# Mutating a nanobody against an Acholeplasmataceae transcriptional repressor

Target repressor: MSARNTNQKQIVYEALLEHKDHPTSLEIYQGLKKRGEKIGKTTVYRILNNLVQEEKICRINTFNNVSHYDYVLDGHIHFICEKCNKIIDLENTKYLQDALKEMHINHNNLLIYGICADCKGDKEESLF

Starting nanobody: EVQLVESGGGLVQAGGSLRLSCVASGIIVSKNAMAWYRQPPGNERDWVATIAGDRTKYADSVKGRFTVSRDNAKNTLYLQMNSLEPEDTATYYCWDDFNDIWGQGTLVTVSS

Predicted structure:
């Protein structure tokens, strides 16, 4: 294992942590380029895949076939809007964690799909 | 090579406060997602708090009472624990996400 490969892995991981949202692979790459890092796009994508495989970050797929990424937080849930693809962080309560464990459901990345309040509020639908 | 060493545990009465420290070597705490976990006697390890970049998150059971922070100059992660309850009795561990490394833990006992 070369020192260069280890260094690039940490650099990509740090780039993800500096985002306040759920960046795409391209956004992570573009941020690294702006910082003057000499790392290729294919290498960034490969490193992101490896970090997901190692469960150090999670991948969030939206309905427009774009992958987003976030750090791993035990009990962390992501909501994805089916209409606008907005990603919202939700707390994975102990109640939900205990329920999943009791059902013997193995999970690394819990996702909830639905229609966000903004998208729902634009219809003649409920005021709830 | 990577080591995390927790300290600051002890016996405290309910309503009291403690500050736990996690001194790191072989990593830079500001460049990793770091977390505190706790293991109550006879129970599984539970997540307590995470700090990643500028973001912090807390388990519902500790929200408003515990604060995670770090001192980059000392390469140290902290957990400030206030308004302690007997249910907070546990061995507390710090964790480094990138390397998947745990400390050996520090025992906190909260008496009623």
């Amino acid at each position: 294992m070369s020192a260069r490969n280890t260094n690039q892995k940490q650099i990509v991981y740090e780039a993800l942590l500096e985002h306040k949202d759920h960046p795409t692979s391209l956004e992570i790459y573009q941020g690294l380029k702006k910082r003057g890092e000499k790392i290729g796009k294919t290498t960034v994508y490969r490193i992101l895949n490896n970090l997901v495989q190692e469960e150090k970050i999670c991948r969030i797929n939206t309905f427009n076939n774009v992958s987003h990424y976030d750090y791993v937080l035990d009990g962390h849930i992501h909501f994805i809007c089916e209409k606008c693809n907005k990603i919202i962080d939700l707390e994975n309560t102990k109640y939900l964690q205990d329920a999943l464990k009791e059902m013997h459901i193995n999970h690394n990345n819990l996702l909830i799909y639905g229609i966000c309040a903004d998208c729902k509020g634009d219809k003649e639908e409920s005021l709830f | 090579e990577v080591q995390l060493v927790e300290s600051g545990g002890g016996l405290v009465q309910a309503g009291g406060s403690l500050r736990l420290s996690c001194v790191a070597s072989g990593i830079i705490v500001s460049k990793n997602a770091m977390a505190w976990y706790r293991q109550p006697p006879g129970n599984e390890r539970d997540w307590v708090a995470t700090i990643a970049g500028d973001r912090t998150k807390y388990a519902d059971s500790v929200k408003g009472r515990f604060t995670v922070s770090r001192d980059n100059a000392k390469n140290t992660l902290y957990l400030q624990m206030n308004s302690l309850e007997p249910e907070d009795t546990a061995t507390y561990y710090c964790w480094d996400d990138f390397n998947d490394i745990w400390g050996q833990g520090t025992l906190v006992t909260v008496s009623s």

The site on the repressor spanned a helix carrying Gln10, Tyr13 and Glu14, a strand and loop running from Asp70 to Gly75, and a charged flank including Asp89, Glu91, Lys94 and Lys101. The nanobody met it with all three CDR loops and part of its framework. Residues are numbered sequentially along each chain, not by an antibody scheme.

All structures and outcomes here were computed, and none was measured. At each step, a script made one mutation in the baseline, the best design so far.

## CDR1 and CDR2 along the helix and strand

Against the baseline, the Asn32Leu variant tied on predicted affinity. In CDR1, Asn32 had hydrogen-bonded to the target's Gln10, whereas leucine rested against the target's Tyr13. A polar contact was apparently traded for a nonpolar one of similar worth, and the baseline stayed.

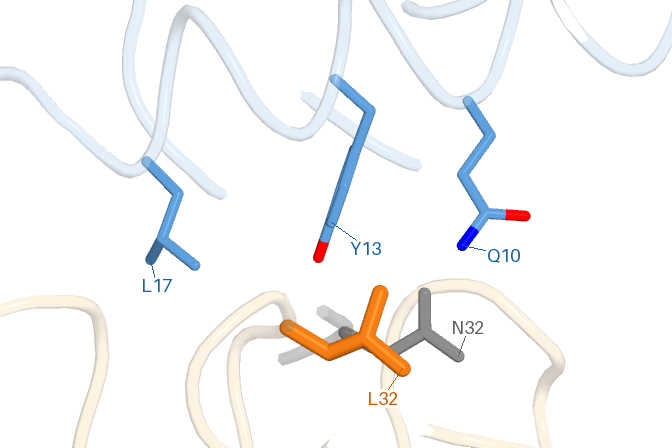
Asn32Leu near the target's Gln10, Tyr13 and Leu17, with the old side chain gray, the new one orange and target residues blue. The close-ups each come from a single predicted structure, whose polar contacts are dashed; a bond that most other predictions lack is treated as absent in the text.

For Arg55Tyr, in CDR2, the computed outcome was strongly negative for binding. Arginine had formed a salt bridge with the target's Asp70 and lain against its Tyr71. Tyrosine has no positive charge to offer an aspartate, but the variant could not be placed reliably, so its contacts remained unknown.

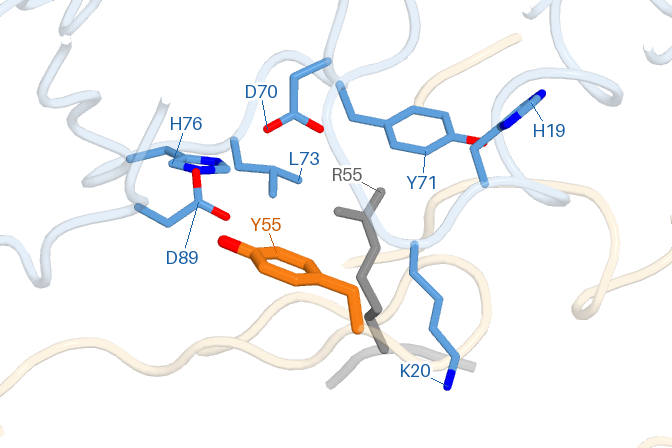
Arg55Tyr with the target's Asp70, Tyr71 and Asp89.

The next step, Ala33Phe, was predicted to weaken binding sharply. Ala33 had hydrogen-bonded through its backbone to the target's Tyr13, which brought this CDR1 position close to the helix. No trustworthy binding geometry emerged for the variant. Plausibly, a phenyl ring did not fit where a methyl group had.

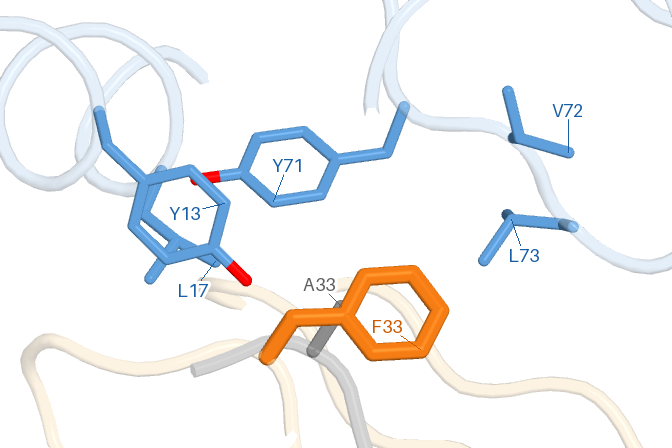
Ala33Phe beside the target's Tyr13, Leu17 and Tyr71.

Lys57His came out about level with the baseline on predicted affinity and was not kept. Histidine preserved this CDR2 position's contact with the target's Leu73 but gave up the salt bridge to Asp89. In the framework, Tyr37 stopped packing against the target's Asp74, and Asp46 lost its salt bridge to the target's Lys94. These contacts seemed individually dispensable.

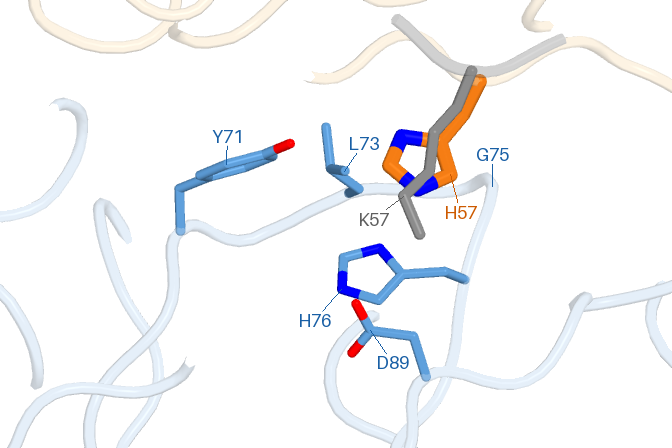
Lys57His near the target's Leu73, His76 and Asp89.

Arg55Asn was computed to be negative for binding. Asparagine is polar but short and neutral, so it could hardly reproduce arginine's reach to the target's Asp70 and Tyr71. That explanation is an inference, since the variant's position on the target was uncertain.

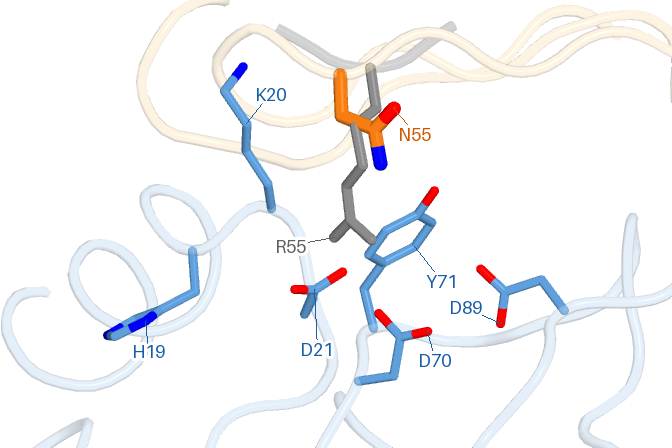
Arg55Asn with the target's Lys20, Asp70 and Tyr71.

Thr50Val, also in CDR2, left predicted binding about where it was. Valine has nearly threonine's shape and sat against the same target residues, Tyr71 and Leu73, suggesting that the hydroxyl had added little. The binder's Ala33 gained contact with the target's Leu17, while its Lys63 lost a salt bridge to Glu91. Threonine stayed.

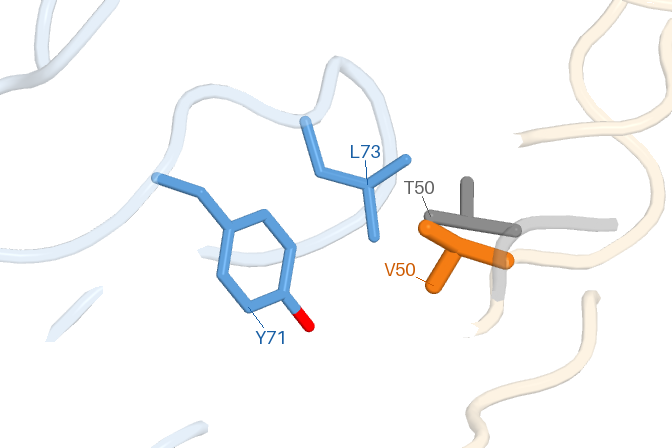
Thr50Val against the target's Tyr71 and Leu73.

## CDR3 at Tyr13 and CDR2 at Asp70

The Phe98Asn variant lost heavily on predicted affinity. In CDR3, the ring of Phe98 had lain across the target's Lys9, Gln10 and Tyr13, while its backbone hydrogen-bonded to Lys56. The variant had no dependable pose, and a small polar amide probably could not replace that broad nonpolar surface.

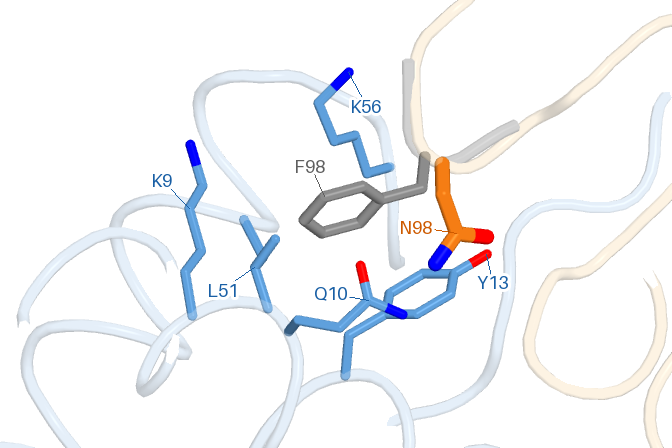
Phe98Asn, with the variant laid onto the earlier design's pose, near the target's Lys9, Gln10, Tyr13 and Lys56.

With Arg55Phe, the computed effect on binding was unfavorable. A ring might in principle stack on the target's Tyr71, but it cannot pair with Asp70 as arginine had. The model again failed to settle on a convincing arrangement, and the starting design remained the baseline.

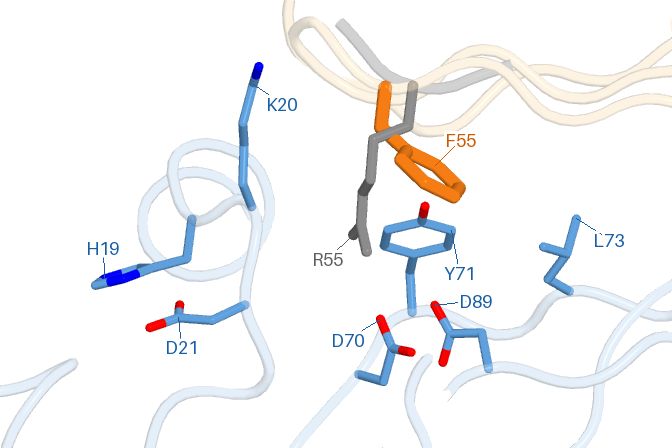
Arg55Phe with the target's Asp70, Tyr71 and Leu73.

Asp97Asn improved predicted binding and became the baseline. In CDR3, aspartate had hydrogen-bonded to the target's Tyr13 and touched Lys56. Asparagine kept the Tyr13 bond, added one to the backbone of Val72 and settled against Leu73. Its amide can donate hydrogen bonds, unlike a carboxylate, and costs less to bury, which may explain the gain. The binder's Asp46 also picked up a salt bridge to the target's Lys101.

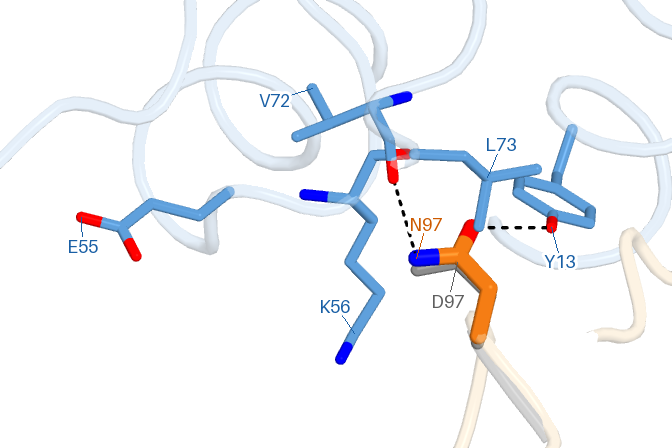
Asp97Asn among the target's Tyr13, Lys56, Val72 and Leu73.

Against this baseline, Arg55Leu lost on predicted affinity. Arginine had by now been bridging to both Asp70 and Asp89 on the target, besides touching Tyr71. Leucine made no lasting contact, and the link between the binder's Asp46 and the target's Lys101 disappeared. A neutral, greasy side chain seemed a poor match for this acidic patch.

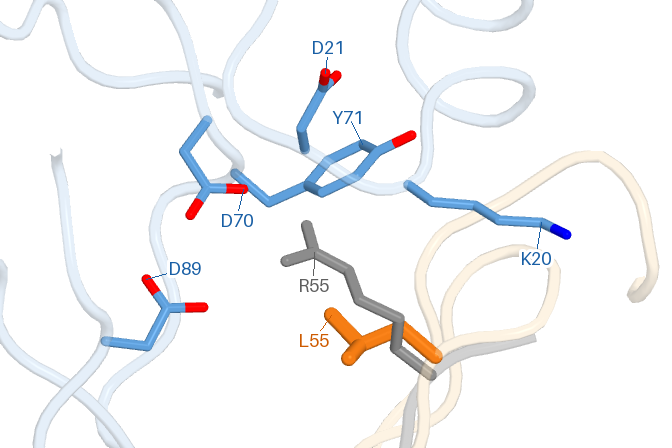
Arg55Leu near the target's Asp70, Tyr71 and Asp89.

## The charged edges of the site

For Asn32Arg, the computed outcome was positive for binding, and the mutation was carried forward alongside Asn97. Asparagine had hydrogen-bonded to the target's Gln10 and touched Tyr13. Arginine instead formed a salt bridge with Glu14, a pairing unavailable to asparagine or leucine and the likely source of the gain. Elsewhere, the binder's Asn97 moved against Tyr13, and its Arg55 left Tyr71.

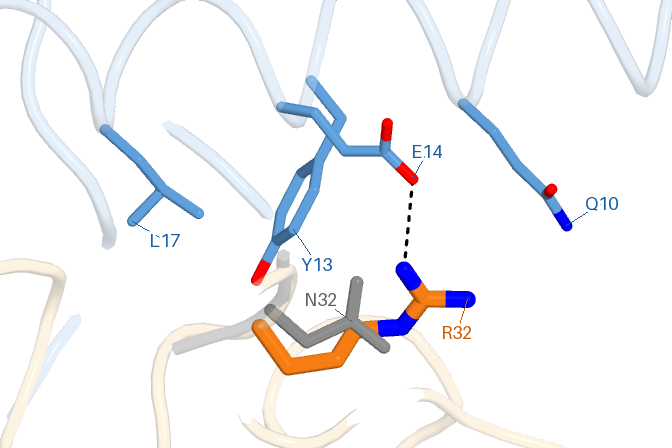
Asn32Arg along the target's Gln10, Tyr13 and Glu14.

Asp54Glu made little difference to predicted binding and was set aside. This CDR2 aspartate had no consistent partner on the target, and the longer glutamate only grazed the target's Lys20. The charges were complementary, but such a glancing encounter probably counted for little.

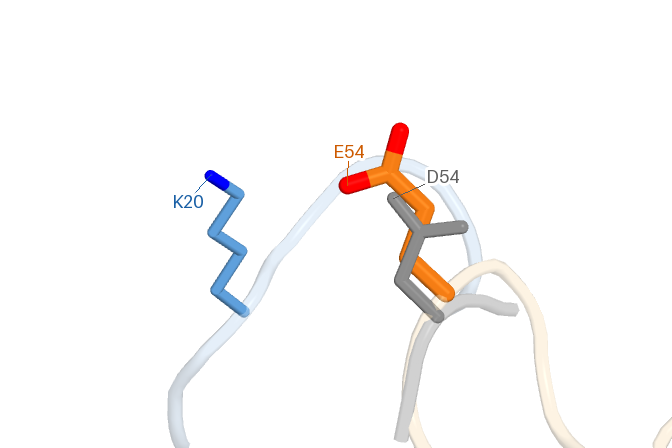
Asp54Glu beside the target's Lys20.

## CDR3 and CDR2 around the Leu73 loop

The Asn97Ser variant fell far behind the baseline on predicted affinity. Asparagine had hydrogen-bonded to the target's Tyr13 and Val72 backbone while fitting against Tyr13 and Leu73. Serine only brushed Tyr13 and Val72, apparently too short to span the gap. A new contact between the binder's Phe98 and the target's Lys56 did not compensate.

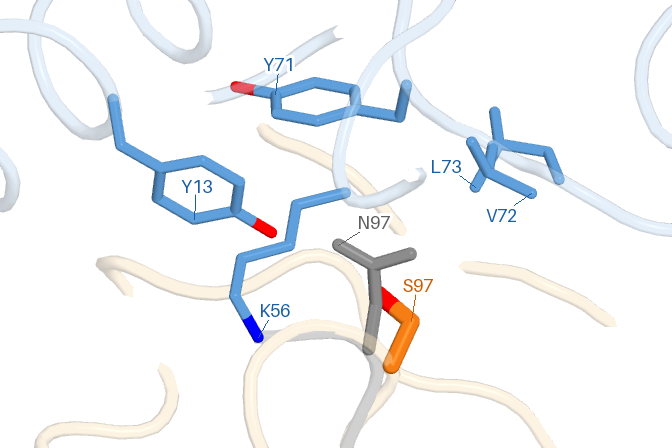
Asn97Ser among the target's Tyr13, Val72 and Leu73.

Arg55Lys was computed to be roughly neutral for binding, so arginine stayed. Lysine gave up the salt bridges to the target's Asp70 and Asp89 and merely skimmed His19, Lys20 and Asp21. Those contacts alone do not explain the tie. Since every uncharged replacement had fared worse, positive charge near this acidic patch may have mattered more than any particular bridge.

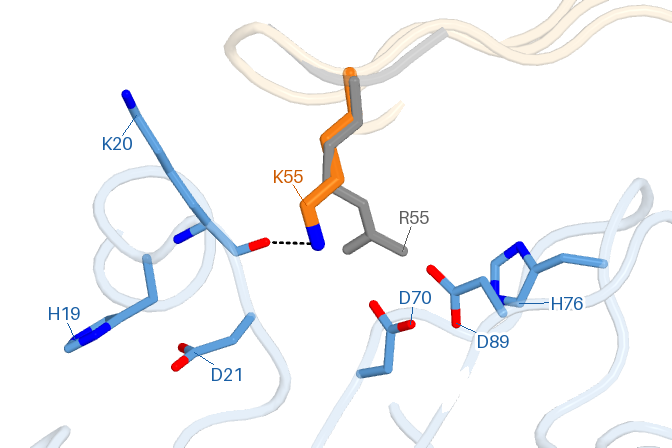
Arg55Lys with the target's His19, Lys20, Asp21, Asp70 and Asp89.

Asn97Gln was predicted to worsen binding greatly. Glutamine still touched the target's Leu73, but it hydrogen-bonded to the backbone of Tyr71 in place of the bonds to Tyr13 and Val72. The binder's Ala33 and Trp95 also came away from Leu73, and its Phe98 from Gln10. One extra methylene seemed to misplace the amide and disturb its neighbors.

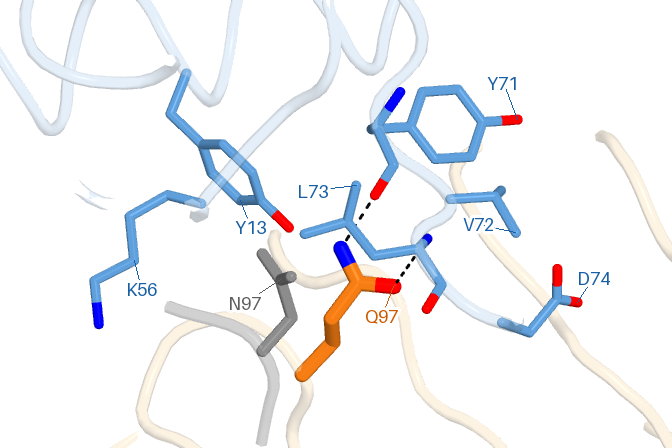
Asn97Gln near the target's Tyr13, Tyr71, Val72 and Leu73.

Compared with the baseline, Trp95Asp lost by a wide margin on predicted affinity. This CDR3 tryptophan had leaned on the target's Leu73, while aspartate found no stable partner. The binder's Ala33 lost both its Tyr13 hydrogen bond and its Leu73 contact, and Ala52 parted from Tyr71. A new salt bridge from the binder's Asp100 to the target's Lys56 did not offset this. The large ring had probably supported the surrounding interface too.

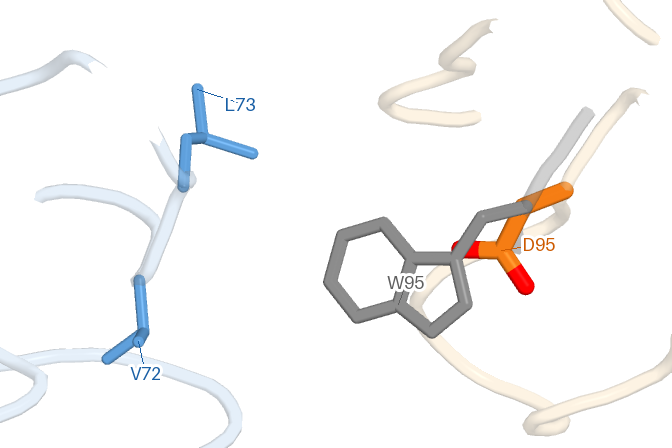
Trp95Asp beside the target's Val72 and Leu73.

The computed outcome for Thr50Gln was favorable for binding, and the mutation was kept. In this baseline, threonine had touched the target's Leu73 and hydrogen-bonded to the backbone of Asp74. Glutamine held on to Leu73 and bonded to the backbone of Gly75 instead, while the binder's Asn97 lost its Leu73 contact. The longer side chain may have allowed a better hydrogen bond, though the contacts do not settle why it helped.

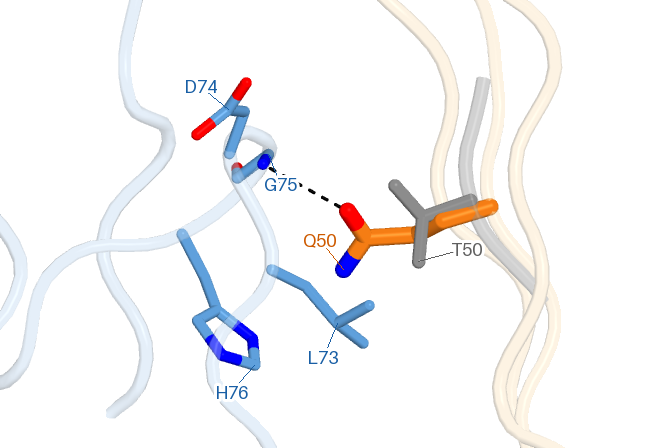
Thr50Gln along the target's Leu73, Asp74, Gly75 and His76.

## The whole interface

The best design combined Asn32Arg, Thr50Gln and Asp97Asn. It was predicted to bind far better than the starting nanobody, with a confidently modelled interface.

Final nanobody: EVQLVESGGGLVQAGGSLRLSCVASGIIVSKRAMAWYRQPPGNERDWVAQIAGDRTKYADSVKGRFTVSRDNAKNTLYLQMNSLEPEDTATYYCWDNFNDIWGQGTLVTVSS

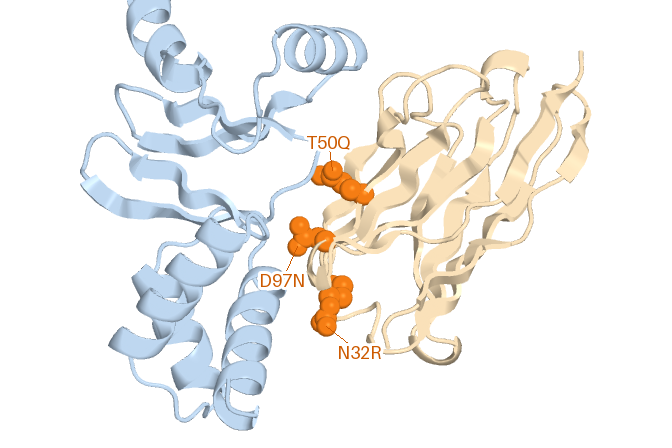
The final complex, with the target pale blue, the binder pale orange and the side chains that differ from the start as orange spheres.

The predictions favor a binder that fits closely around the target's Tyr13 and Leu73. They favor keeping the large aromatics Trp95 against Leu73 and Phe98 against Lys9 and Tyr13, with a small residue at binder position 33. Position 97 did best with asparagine, whose amide reached Tyr13 and the target backbone at Lys56 and Val72 in the final model. Glutamine suited position 50, lying against Leu73 and bonding to the backbone of Gly75.

At the edges, the predictions favor positive charge: arginine at binder position 32 for the target's Glu14, and arginine or lysine at 55 near its Asp70. Positions 54 and 57 tolerated the replacements tried. The changes to avoid, by the same predictions, are a bulky ring at 33, small polar residues at 95 or 98, a shorter or longer side chain at 97, and an uncharged residue at 55.